Student: How can a binder grip a site that mixes exposed hydrophobic groups, charged side chains and bare backbone? The target is the UPF0125 protein CBR65_16870 from Gammaproteobacteria, possibly one domain of it.

Target sequence: MADFDLITVEVAYALPHQQKIIELLVEPGTTALQAVERSGIVKIFPEIEITSARMGIFGQALGTKGLNPPDTYELHPGDRVEIYRPLKSDPKEARRKRAEKTKEADTGD

Starting 77-residue minibinder: SERERRRRFERRVFAPMRLVAAVTDRARDEIDAEIRRVRARGGGRRNRRRVRELQALKRAVGTVRLILMAQLQGLIQ

The predicted pose of the binder on its target:
Amino acid sequence: MADFDLITVEVAYALPHQQKIIELLVEPGTTALQAVERSGIVKIFPEIEITSARMGIFGQALGTKGLNPPDTYELHPGDRVEIYRPLKSDPKEARRKRAEKTKEADTGD
Amino acid sequence: SERERRRRFERRVFAPMRLVAAVTDRARDEIDAEIRRVRARGGGRRNRRRVRELQALKRAVGTVRLILMAQLQGLIQ
Repeated sequence: MADFDLITVEVAYALPHQQKIIELLVEPGTTALQAVERSGIVKIFPEIEITSARMGIFGQALGTKGLNPPDTYELHPGDRVEIYRPLKSDPKEARRKRAEKTKEADTGD
Repeated sequence: SERERRRRFERRVFAPMRLVAAVTDRARDEIDAEIRRVRARGGGRRNRRRVRELQALKRAVGTVRLILMAQLQGLIQ
């Protein structure tokens, strides 16, 4: 359809010494996850695991407190999707991460 | 000791991160409330300019939060 209904949104990610904010034009109904995919930000920061990354809109985490998760949250004009870094944790986190990684559905790829 | 190491990270990293989150969450909420109040006054040119200024402030708060959180997280790597 015509491009007259596009909305402006942003996608952002930061490391301690490097950050990027990318502006996009997207159709109404575009989800936060789709905007992240289309932004190219994963090419700039390959450590982002988009299927598991925590994301938010101006500090409000998606998939919590009544907000849709990234794959169903439809963006509004002016929204900024923030991609958050995972926190490093103690040895107990390493054990949980191994258990998660070895889920039955893993591995063909 | 492990207990002292944990207290040091709590004091130097985790507590500051919670503070940044609390302050910037409050700032965002107050900005949103002010935008609603300005829009309720009417859609005139002065009010539209004020909304644009508040939206720019909201973006700036978000940028500061994003950068500060990344820098604080860098202290534990």

Tutor: It must cover the nonpolar patches without stranding polar groups. Here the binder's second helix lies across the target's strands and loops. All structures and binding outcomes we discuss are predictions, with no measured affinities behind them.

Student: What does I67H+Q71L do? The binder's Ile67 rests against the target's Gln19, and Gln71 against the target's Pro16.

Tutor: Predicted affinity is lower, and no reliable pose emerges. Either mutation could be responsible, so the start remains the baseline.

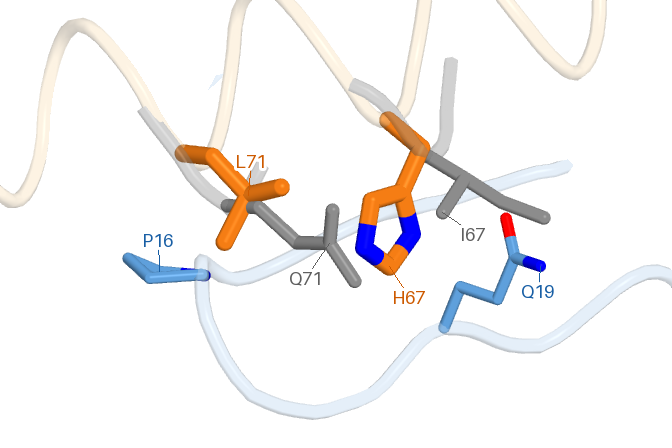
I67H+Q71L beside target Pro16 and Gln19, with old side chains gray, new ones orange and target residues blue. Each close-up shows one of several predicted models, with close polar atoms joined by dashes; a bond that most other predictions lack is treated as absent in the text.

Student: And G74K? Gly74 only grazes the target's Pro16 and Arg85.

Tutor: The modelled interface deteriorates. Lysine packs on that proline, and binder Gln71 gains a hydrogen bond to its backbone, but a positive charge near Arg85 may cost more.

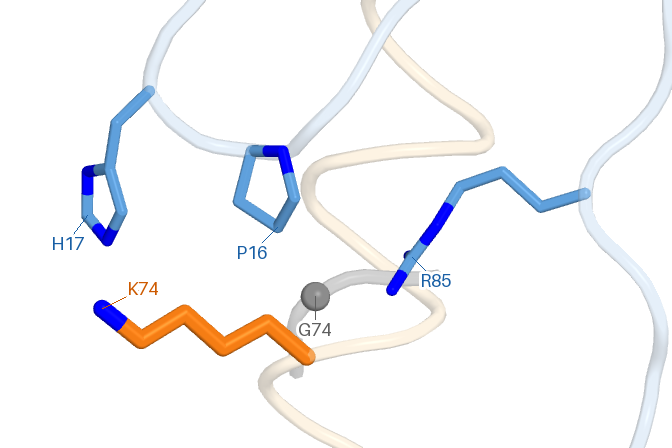
G74K with target Pro16, His17 and Arg85.

Student: Ala70 sits against the target's Ala14 and Leu15. What about A70Q?

Tutor: Predicted affinity is far lower, with no dependable pose. Glutamine is probably too large or polar for this spot.

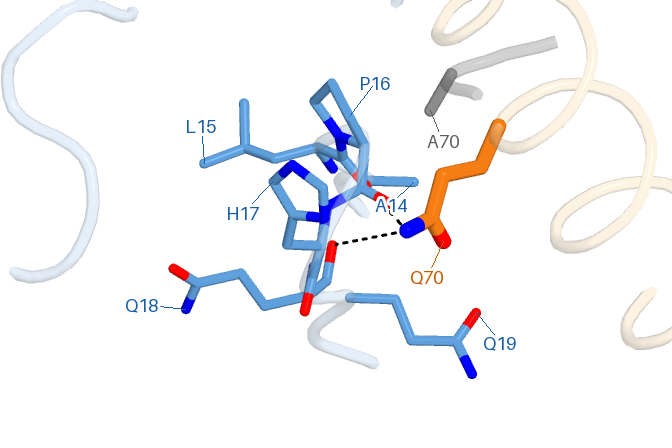
A70Q with target Ala14 through Gln19.

Student: And A70S, against those same residues?

Tutor: The modelled interface deteriorates, though less, and the pose is again uncertain. Serine is small, so the two variants suggest that polarity matters as well as size.

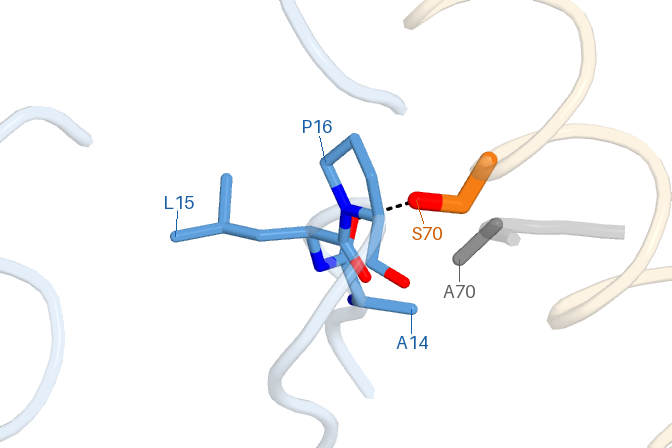
A70S with target Ala14, Leu15 and Pro16.

Student: In the first helix, Arg28 touches the target's Phe58 and Gln60 and hydrogen-bonds to the Phe58 backbone. How does R28Y fare?

Tutor: Predicted affinity is higher, making this the baseline. Tyrosine keeps only the Phe58 packing, while binder Thr63 gains contact with target Ile21. The added nonpolar contact may outweigh the lost hydrogen bond.

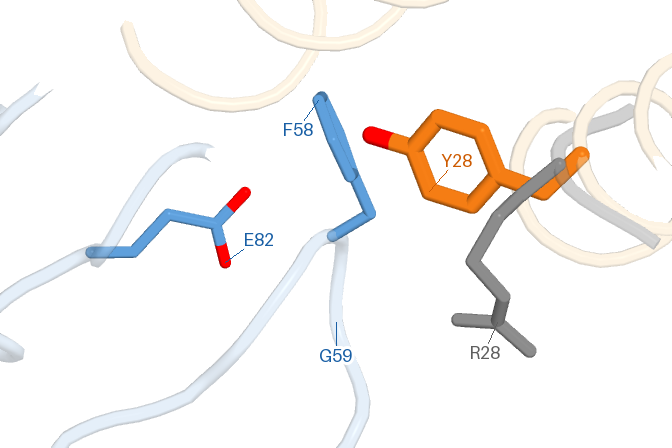
R28Y with target Phe58, Gly59 and Glu82, the old binder overlaid on the new pose.

Student: What about F14I? The binder's Phe14 merely brushes the target's Pro91.

Tutor: The modelled interface deteriorates sharply. Isoleucine makes no lasting target contact, and the pose shifts. So faint a contact hardly explains this; perhaps the ring supports the binder's own fold.

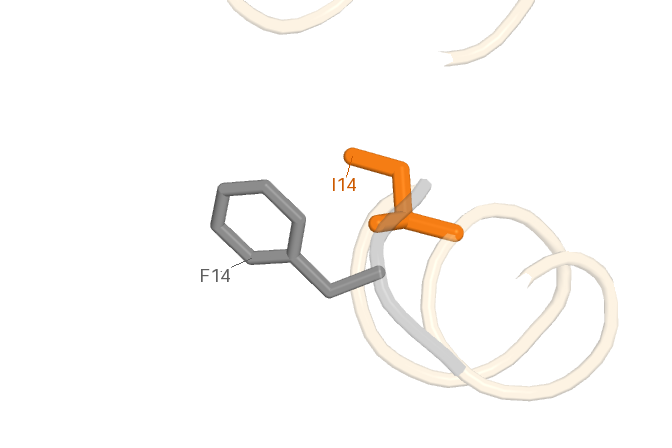
F14I, with the old binder overlaid on the new pose and no target residue near enough to draw.

Student: Gly62, in the second helix, scarcely reaches the target's Arg80. What happens with G62F?

Tutor: Predicted affinity is much lower, and no trustworthy pose remains. This baseline apparently cannot accommodate the ring.

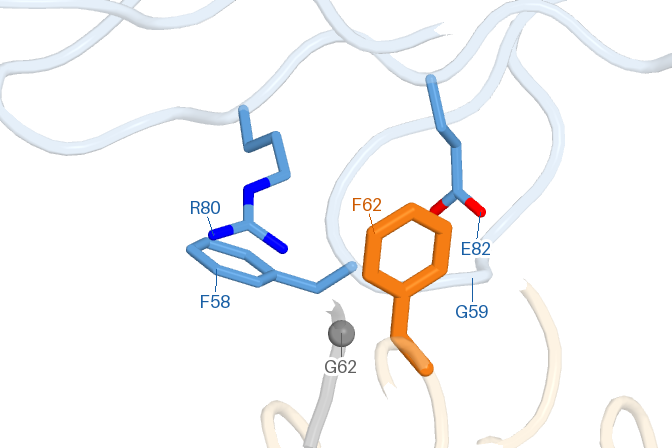
G62F with target Phe58, Gly59, Arg80 and Glu82.

Student: Gln73 leans on the target's Leu87. And Q73N?

Tutor: Predicted affinity is essentially unchanged, so the baseline stays. Asparagine still reaches Leu87, suggesting that a shorter amide suffices.

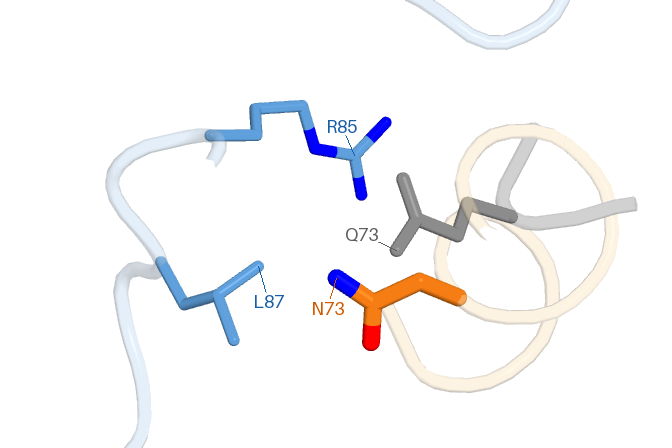
Q73N with target Arg85 and Leu87.

Student: What about P16V+G62F? The binder's Pro16 has no stable target contact, and Gly62 still just grazes target Arg80.

Tutor: The modelled interface improves, and both mutations enter the baseline. The pose shifts and Phe62 packs on target Phe58, while Val16 makes no steady contact. Since G62F alone fares badly, removing proline from the first helix may reshape the binder so the ring fits. We cannot tell what P16V does alone.

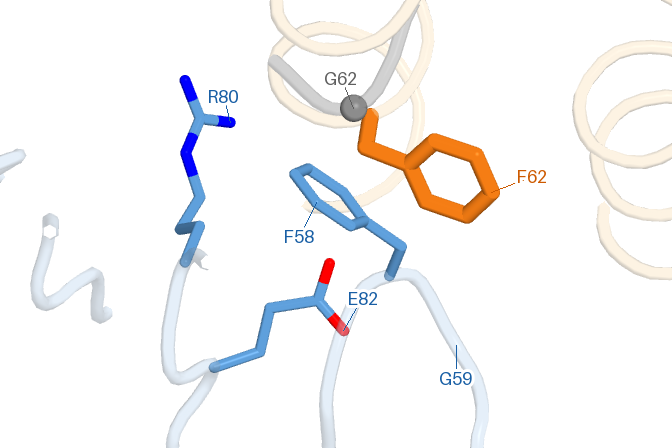
G62F in the double variant, with target Phe58, Gly59, Arg80 and Glu82.

Student: Gln73 still touches the target's Leu87. How about Q73M?

Tutor: Predicted affinity is far lower, without a credible pose. Although leucine might seem to invite methionine, this position, also near target Arg85, may need a polar tip.

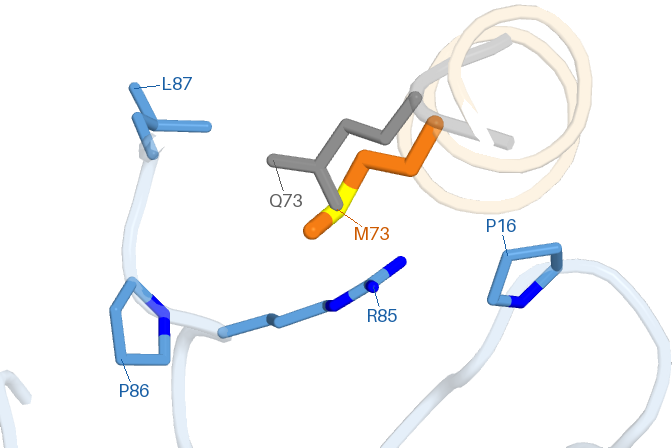
Q73M with target Pro16, Arg85, Pro86 and Leu87.

Student: Tyr28 lies against the target's Phe58. What does the reversal Y28R do?

Tutor: Predicted affinity is higher, and arginine returns to the baseline. It packs on Phe58 and Gln60 and restores the backbone hydrogen bond. With binder Phe62 now covering Phe58, that bond may be worth more than a second ring. The preferred residue evidently depends on the rest of the binder.

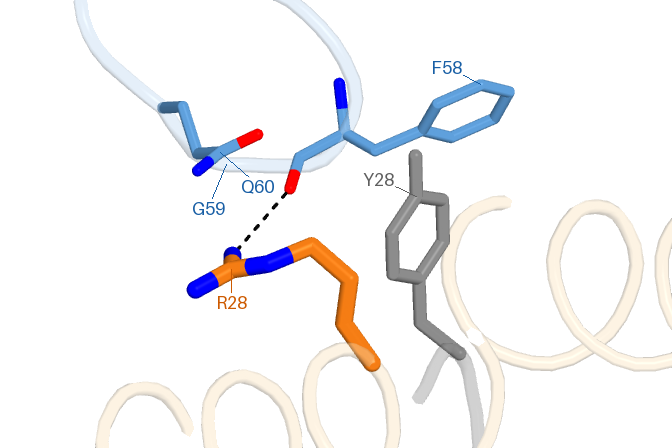
Y28R with target Phe58, Gly59 and Gln60.

Student: And R65K, where Arg65 has only a glancing contact with the target's Gly59?

Tutor: The modelled interface holds about level, and the baseline stands. Lysine keeps the charge and the faint contact, so little seems to depend on which basic residue sits here.

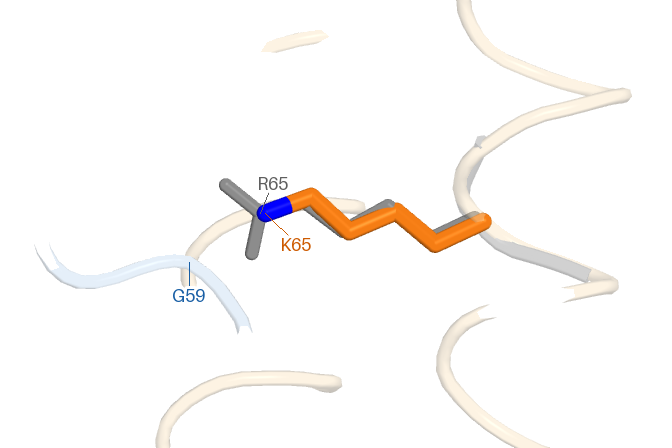
R65K with target Gly59.

Student: What about F62L+I67L? Phe62 covers the target's Phe58 and Gly59, and Ile67 meets its Gln19.

Tutor: The modelled interface deteriorates. Leu62 keeps Phe58 but loses Gly59, while Leu67 still touches Gln19. Binder Arg59 gains a salt bridge with target Glu10 but loses its backbone hydrogen bond to Arg80. That loss or the reduced coverage may matter, but we cannot separate the mutations.

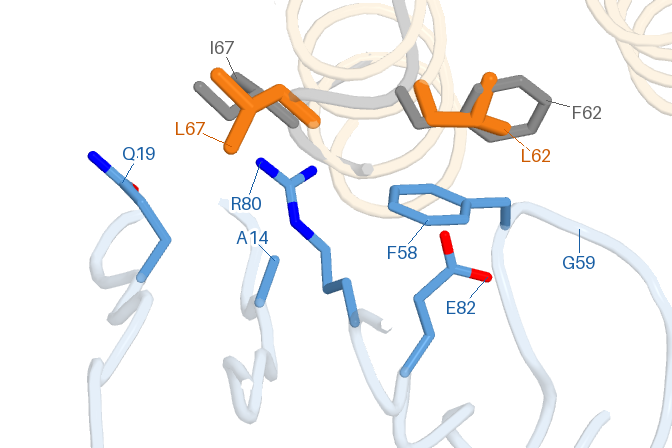
F62L+I67L with target Ala14, Gln19, Phe58, Gly59, Arg80 and Glu82.

Student: And F62D, replacing that same ring on Phe58 and Gly59?

Tutor: Predicted affinity is much lower, and the pose becomes unreliable. Aspartate probably forfeits the aromatic packing while placing negative charge near target Glu82.

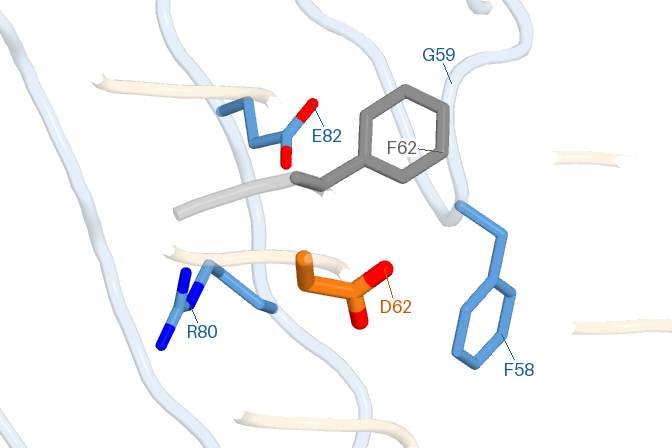
F62D with target Phe58, Gly59, Arg80 and Glu82.

Student: Arg59 packs on the target's Phe58, and its backbone hydrogen-bonds to Arg80. What does R59P do?

Tutor: The modelled interface deteriorates. Both contacts survive, so they don't explain it. The pose shifts, perhaps because proline distorts the second helix.

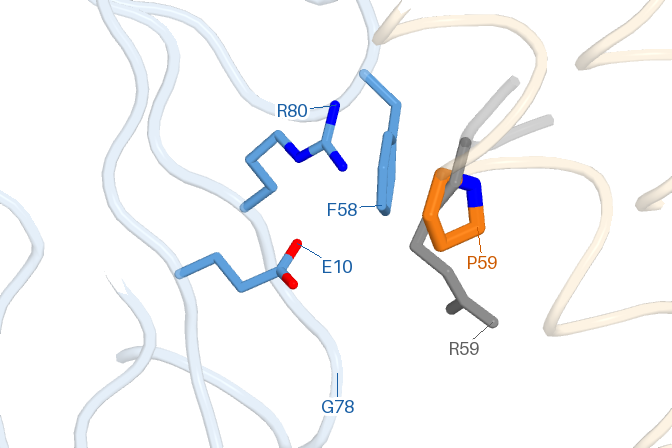
R59P with target Glu10, Phe58, Gly78 and Arg80.

Student: How about R11E+Q73E? Arg11 skims the target's Glu93 and Lys97, and Gln73 rests on its Leu87.

Tutor: Predicted affinity stays about the same. Glu11 touches target Pro91, and Glu73 keeps Leu87 while forming a salt bridge with Arg85. Binder Glu10 and Arg18 also pair with target Lys88 and Asp90, but Phe62 loses Gly59. Exposed salt bridges may barely repay the cost of shedding water, and the baseline is retained.

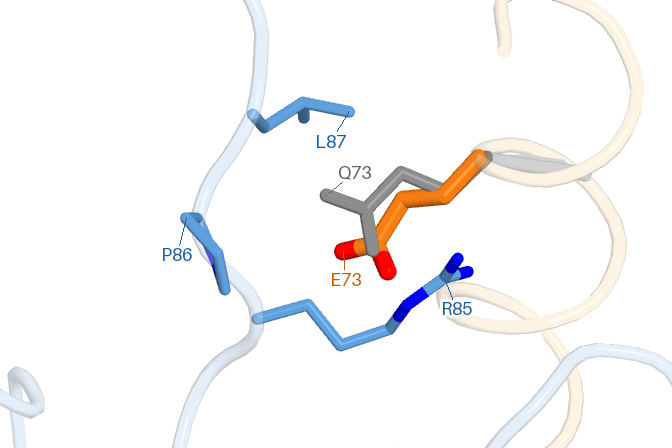
Q73E in the double variant, with target Arg85, Pro86 and Leu87.

Student: Which design comes out best overall?

Tutor: The one carrying P16V+G62F, with Arg28 restored. Its predicted affinity is far higher than the start's, and its interface is modelled with confidence.

Final sequence: SERERRRRFERRVFAVMRLVAAVTDRARDEIDAEIRRVRARGGGRRNRRRVRELQALKRAVFTVRLILMAQLQGLIQ

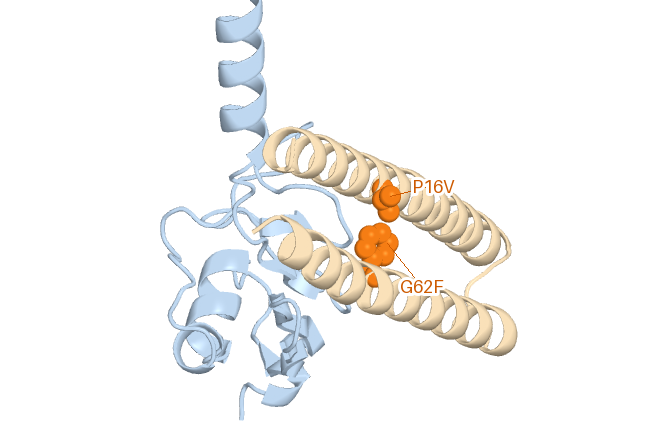
The final complex, with the target pale blue, the binder pale orange and side chains that differ from the start as orange spheres.

Student: So what does this target want from a binder?

Tutor: The predictions favor surrounding target Phe58 with binder Arg28, Lys58, Arg59 and an aromatic Phe62, provided Val16 accompanies that ring. Arg28 bonds to the target's backbone, while Thr63 and the Arg59 backbone bond to its Arg80. Further along, nonpolar Leu66 and Ile67 cover target Ala12 to Ala14 and Gln19, and small, nonpolar Ala70 fits against Ala14 and Leu15. Binder position 73 suits a polar residue that reaches Leu87.

They also favor keeping binder Phe14 and avoiding polar residues at 70, aspartate at 62, methionine at 73, lysine at 74 and proline at 59. Extra salt bridges carry no guarantee of higher predicted affinity.